An arginine on one of the target's helices stands out at this binding site, since a binder can pair with its charged tip and also lie against its long carbon stem. The target is the putative catalytic core of a MazG NTP pyrophosphohydrolase from Mycolicibacterium, and the binder is a 74-residue miniprotein. All structures and binding effects described here are computed, not measured.

Target sequence: MSIQPTPAHHAYQSGRDAAAGNLDALAIDVGTHLDRLGVDRCDWVRVGKVAEEGGEVVGALIKRTQGRATTADLEDELGDVILAALGAIDQLGLQPSELVARRWAEVSKRTPSSLTKTVAAQHEQNLGTDLGHTSNAKRWTVLTNED

Starting binder: NENRERFEAILASGITDNEEMADTLQGLFYDIAAERRRSAGNPELRAELHDVMQEAKRVHRHYTRKAVAEERAR

That arginine is target R36, which meets binder E19, T64, V68 and E71. The binder uses its second and third helices to cover a surface that runs from exposed I28 and T32 to acidic D24, D29, D35, D90 and E98.

## Variant 1: A33Y, R36K

Binder A33 makes a backbone hydrogen bond to target Q95. Binder R36 rests on Q95, hydrogen-bonds to the G93 backbone and forms a salt bridge with E98.

Predicted binding is weaker, so the starting design stays. Y33 adds contacts with target D24, I28, Q95 and the L94 backbone, while K36 keeps Q95 and E98 but loses G93. Binder F29 also leaves target T32. These losses may outweigh the added surface, though neither swap is tested alone.

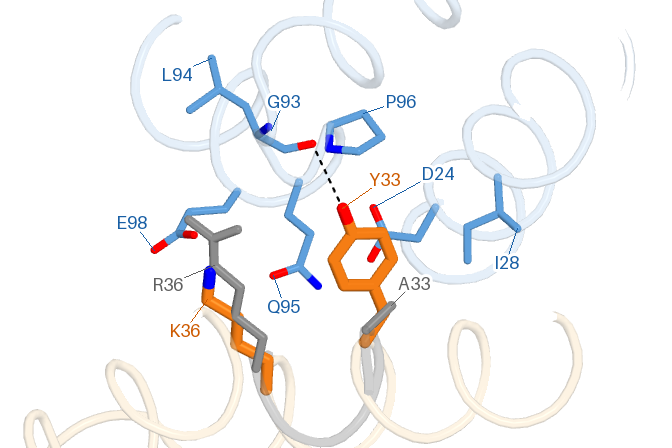
A33Y and R36K near target I28, Q95 and E98, with old side chains gray, new ones orange and target residues blue. The close-ups each come from a single predicted structure, whose polar contacts are dashed; the text counts only contacts that most of the models share.

## Variant 2: Y30M, R46H, M53W

Binder Y30 lies against target A25 and I28 and hydrogen-bonds to D29. Binder R46 pairs with target E98, and M53 grazes I28.

Computed binding drops sharply, and the binder cannot be placed reliably. Methionine lacks the tyrosine hydroxyl, and histidine is short and mostly uncharged, so lost polar contacts are a plausible cause.

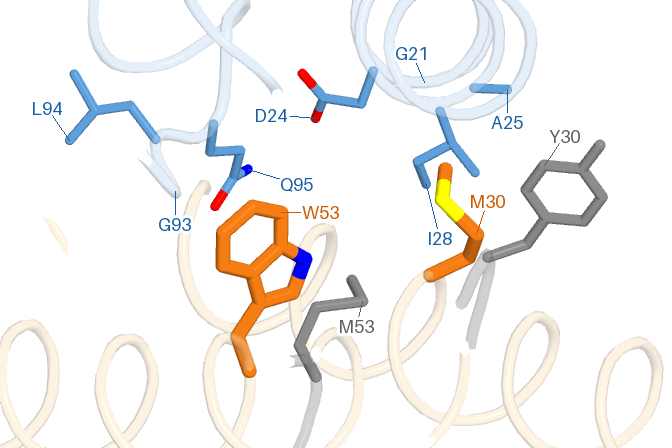
Y30M and M53W beside target A25, I28 and Q95.

## Variant 3: R37K, R46Y

Binder R37 and R46 form salt bridges with target D24 and E98, respectively.

The swaps are predicted to destabilize the complex greatly, leaving its arrangement uncertain. Tyrosine removes one charge. Lysine keeps the other but may not match arginine's reach or its paired hydrogen bonds to a carboxylate.

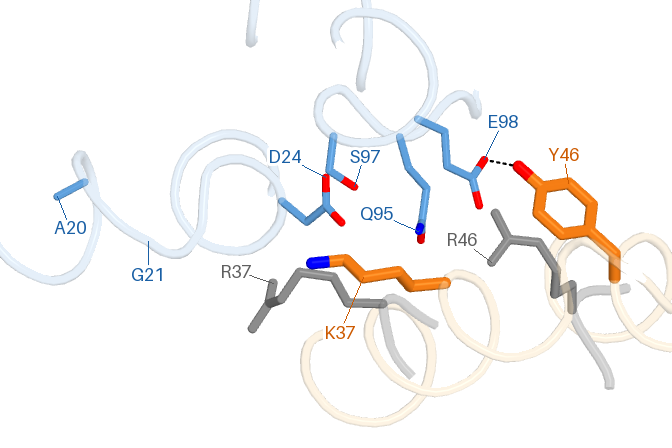
R37K and R46Y near target D24 and E98.

## Variant 4: Q26N, R36T, H50M

Binder Q26 hydrogen-bonds to target D29 and T32. Binder R36 reaches target G93, Q95 and E98, while H50 only brushes G93.

Predicted binding is much weaker, with no dependable model of the complex. Asparagine and threonine may simply be too short to reach the former partners.

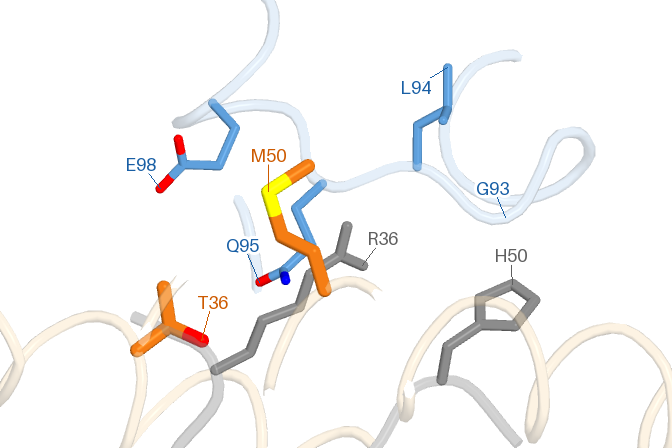
R36T and H50M near target G93, Q95 and E98.

## Variant 5: Q26V, R61L

Binder Q26 bonds to target D29 and T32. Binder R61 lies against target D35 and R41, close to the latter's like charge.

Computed binding falls steeply, and no clear docking emerges. Any relief of repulsion probably counts for less than placing nonpolar side chains against such polar partners.

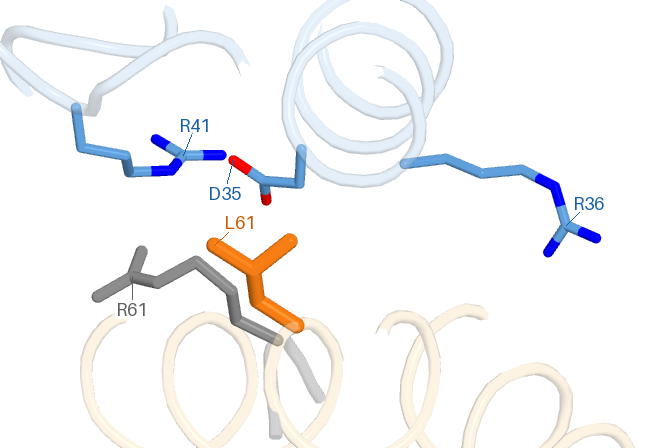
R61L, overlaid on the earlier pose, with target D35, R36 and R41.

## Variant 6: R37A, V68I

Binder R37 pairs with target D24, and V68 sits against target R36.

This variant is predicted to destabilize the complex severely, and its placement is unresolved. Isoleucine adds just one carbon, whereas alanine cannot form a salt bridge, making R37A the likelier cause.

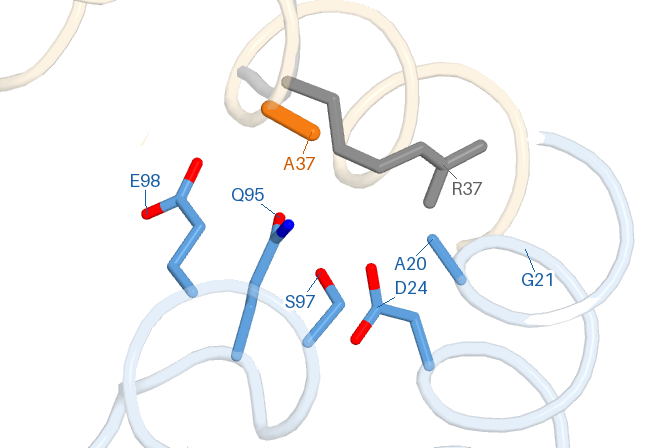
R37A, overlaid on the earlier pose, near target A20, D24 and S97.

## Variant 7: A33D, R37L, E71K

Binder A33 bonds through the backbone to target Q95. R37 pairs with target D24, and E71 with target R36.

Predicted binding is far weaker, with no trustworthy pose. The swaps remove the charges behind both salt bridges, and K71 could repel the target arginine.

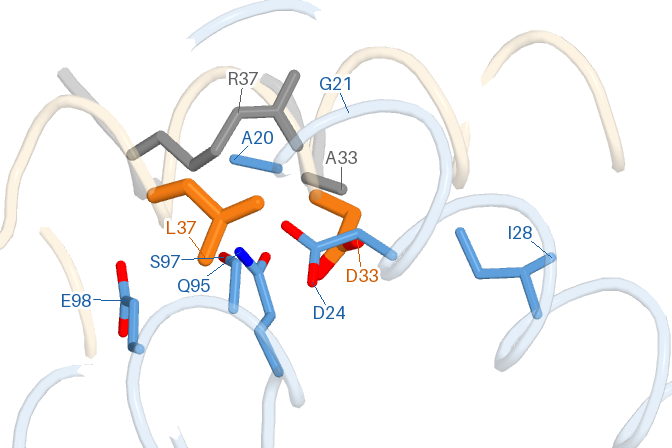
A33D and R37L, overlaid on the earlier pose, near target D24, I28 and Q95.

## Variant 8: I32Q, A33L, H60S

Binder I32 skims target Q95, A33 makes its backbone bond there, and H60 rests on target T32.

Computed binding goes down a long way, and the binder's position becomes uncertain. Leucine might crowd the interface, but the larger tyrosine finds room in variant 1, so the cause is unclear.

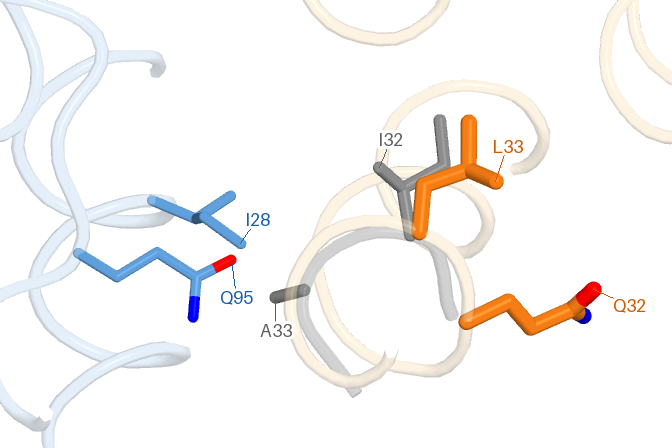
A33L and I32Q, overlaid on the earlier pose, with target I28 and Q95.

## Variant 9: E19A, A33P, R37H

Binder E19 and R37 form salt bridges with target R36 and D24, and A33 has the backbone bond to Q95.

A large destabilization is predicted, without a reliable bound structure. Both charge pairs are probably lost, and proline may distort the binder's second helix.

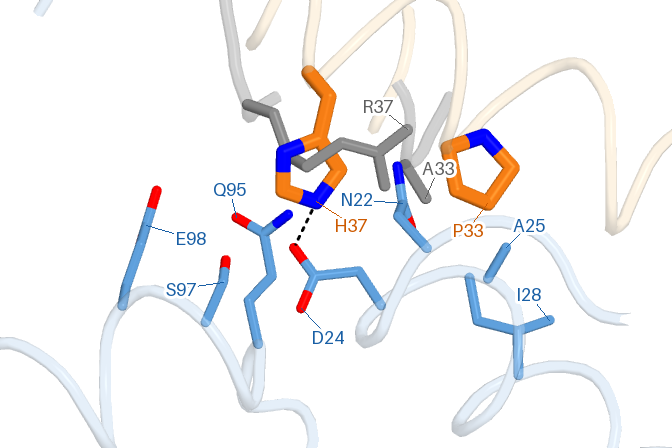
R37H and A33P near target D24, I28 and Q95.

## Variant 10: F29M, H50K, H60N

Binder F29 covers target I28 and T32, H50 lightly touches G93, and H60 lies on T32.

Predicted binding is stronger, and all three swaps carry forward in the best design so far. M29 keeps I28, N60 only grazes T32, and K50 has no consistent partner. Elsewhere, binder Q26 gains contact with target I28, and R37 with A20. Smaller or more flexible side chains may let the helices settle better, but the contacts single out no swap.

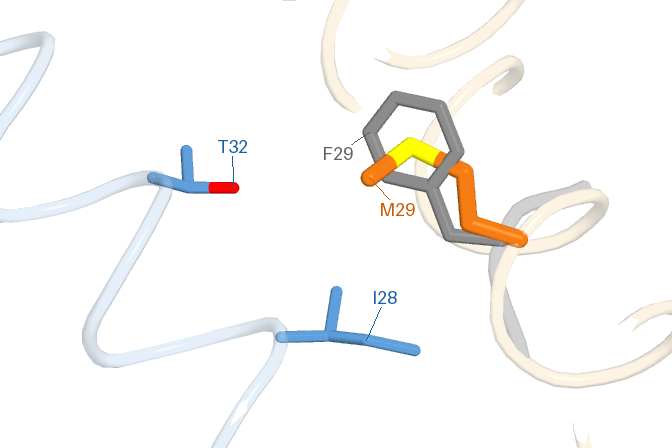
F29M beside target I28 and T32.

## Variant 11: R36W, R37N, R58E

In the updated design, binder R36 rests on target Q95, and R37 touches A20 and pairs with D24. R58 has no regular contact.

Computed binding is far below that of variant 10, and the docking is undefined. Losing three arginines probably suits this largely acidic site poorly.

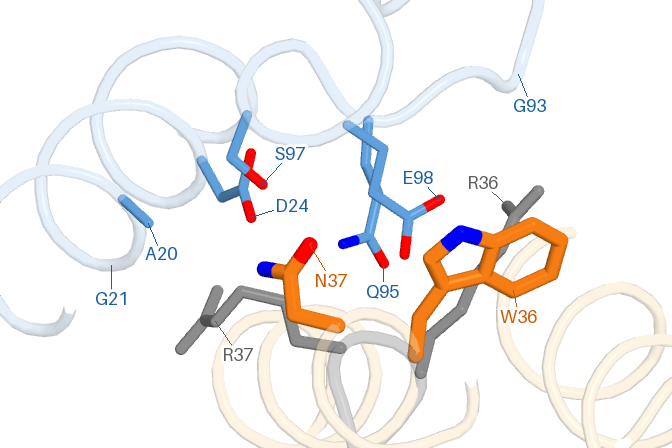
R37N and R36W, overlaid on the earlier pose, near target D24, Q95 and E98.

## Variant 12: E19W, R61D

Binder E19 pairs with target R36. R61 now forms a salt bridge with target D35, although target R41 and R46 are close.

The swaps are predicted to destabilize the complex markedly. W19 lies against target R36 without a salt bridge, and D61 puts a negative charge beside D35. Exchanging attraction for repulsion likely contributes.

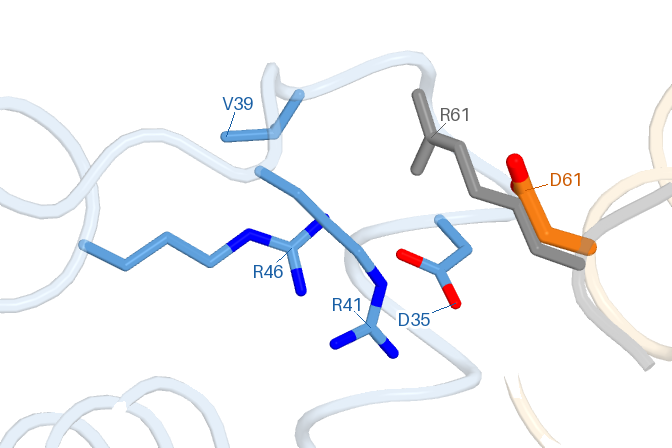
R61D among target D35, R41 and R46.

## Variant 13: R36H, R37N

Binder R36 contacts target Q95, and R37 contacts A20 and D24.

Predicted binding is much weaker, and no pose is convincing. Both replacements are shorter and largely neutral, so the D24 salt bridge is presumably lost.

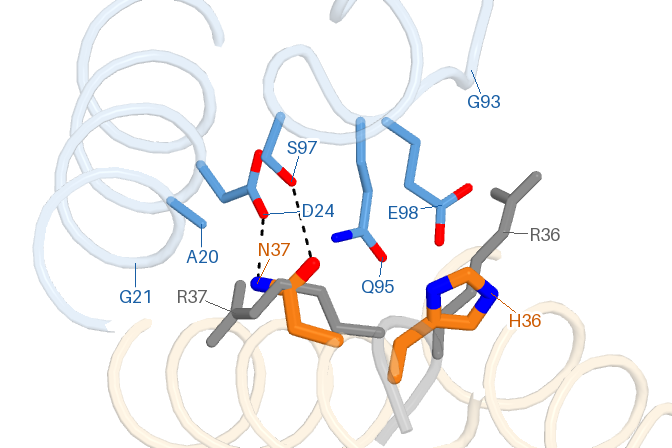
R37N and R36H near target D24, Q95 and E98.

## Variant 14: E19W, R37Q

Binder E19 and R37 supply the counter-charges for target R36 and D24.

Computed binding declines heavily, leaving the placement in doubt. Glutamine can still hydrogen-bond, but neither replacement is charged, which may explain the loss.

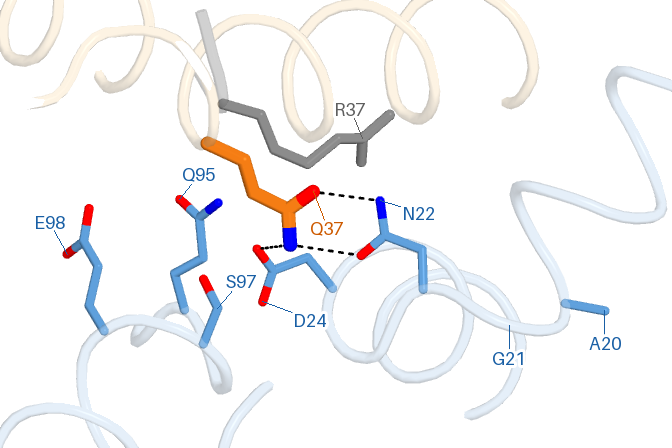
R37Q near target A20, D24 and S97.

## Variant 15: R37H, T64I

Binder R37 touches target A20 and pairs with D24, while T64 rests on target R36.

Predicted binding is far weaker. H37 keeps A20 and hydrogen-bonds to target S97 but gives up D24. I64 spreads across target T32, D35 and R36. The added contacts apparently do not replace the salt bridge, though isoleucine could also be too bulky.

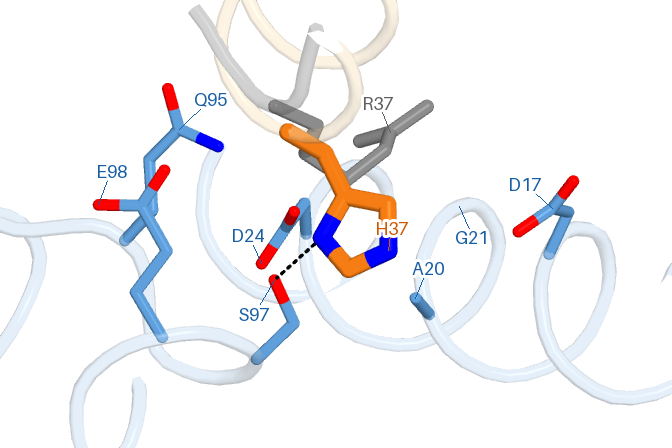
R37H near target A20, D24 and S97.

## Variant 16: E19Y, R37Q, R61E

Binder E19, R37 and R61 form salt bridges with target R36, D24 and D35, respectively.

Computed binding goes down sharply. Y19 and Q37 only skim their old partners. E61 pairs with target R41 but sits near the like charge of D35, which binder R65 now engages. The new pairings seem insufficient to offset those lost.

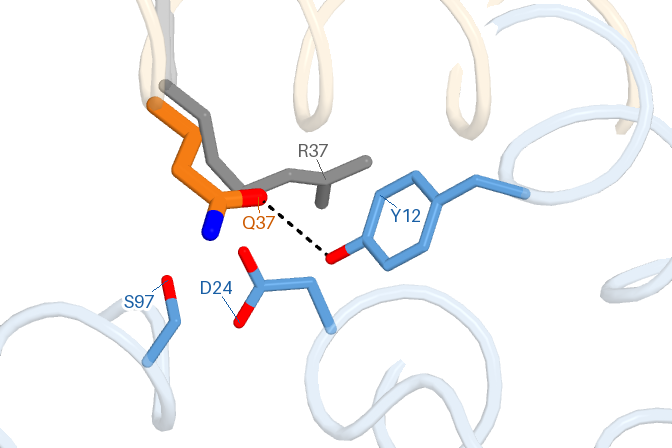
R37Q, with the earlier binder overlaid on the new pose, near target Y12, D24 and S97.

## Variant 17: N60Q, T64V

Binder N60 grazes target T32, and T64 lies against target R36.

The swaps are predicted to stabilize the complex, and both are kept. Q60, longer by one carbon, hydrogen-bonds to T32, and V64 contacts both target D35 and R36. Binder R61 moves from target R41 to the V39 backbone, and R65 meets G38. Longer reach at 60 and a compact nonpolar group at 64 may both help, but their effects are not separated.

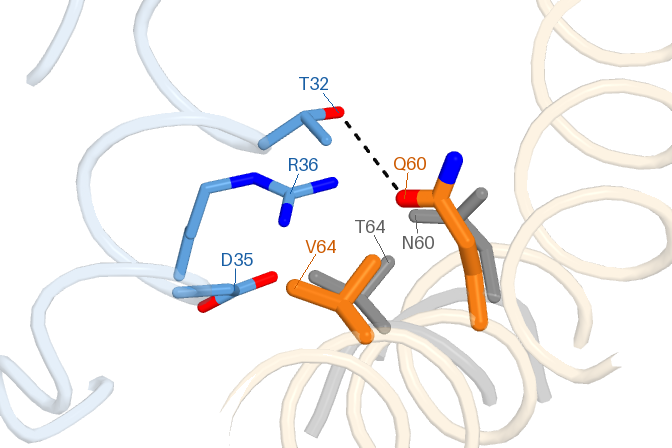
T64V and N60Q against target T32, D35 and R36.

## The final design

Variant 17 is the best overall, carrying F29M, H50K, H60Q and T64V relative to the start. Its predicted binding is far stronger than the starting design's, and its interface is modelled with confidence.

Final binder: NENRERFEAILASGITDNEEMADTLQGLMYDIAAERRRSAGNPELRAELKDVMQEAKRVQRHYVRKAVAEERAR

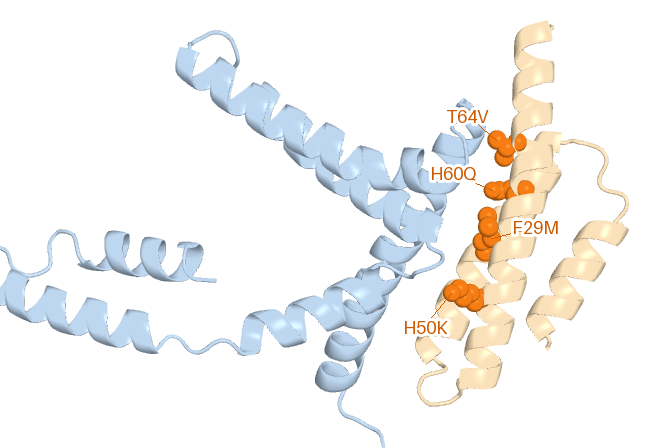
The final complex, with the target pale blue, the binder pale orange and the changed side chains as orange spheres.

## What the target wants

The predictions favor charged partners spread across the site: binder R37 for target D24, R46 for E98, K57 for D90, R61 for D35, and E19 for target R36. Arginine at 37 has the most consistent support, since every variant replacing it has much weaker predicted binding, although always alongside other swaps. K57 is untested.

Between these charges, the models favor long polar side chains, with binder Q26 bonding to target D29 and T32, Q60 to T32, and R36 to the G93 backbone. Binder Y30 and M29 cover target I28, with Y30 also bonding to D29. Compact nonpolar V64 and V68 suit the stem of target R36, and alanine remains preferred at 33.

The predictions argue against neutralizing the salt bridges, placing an acid at binder position 61 beside target D35, or shortening the side chains at 26 and 36. Extra contact from a bulkier residue does not make up for a lost charge pair in any variant tried.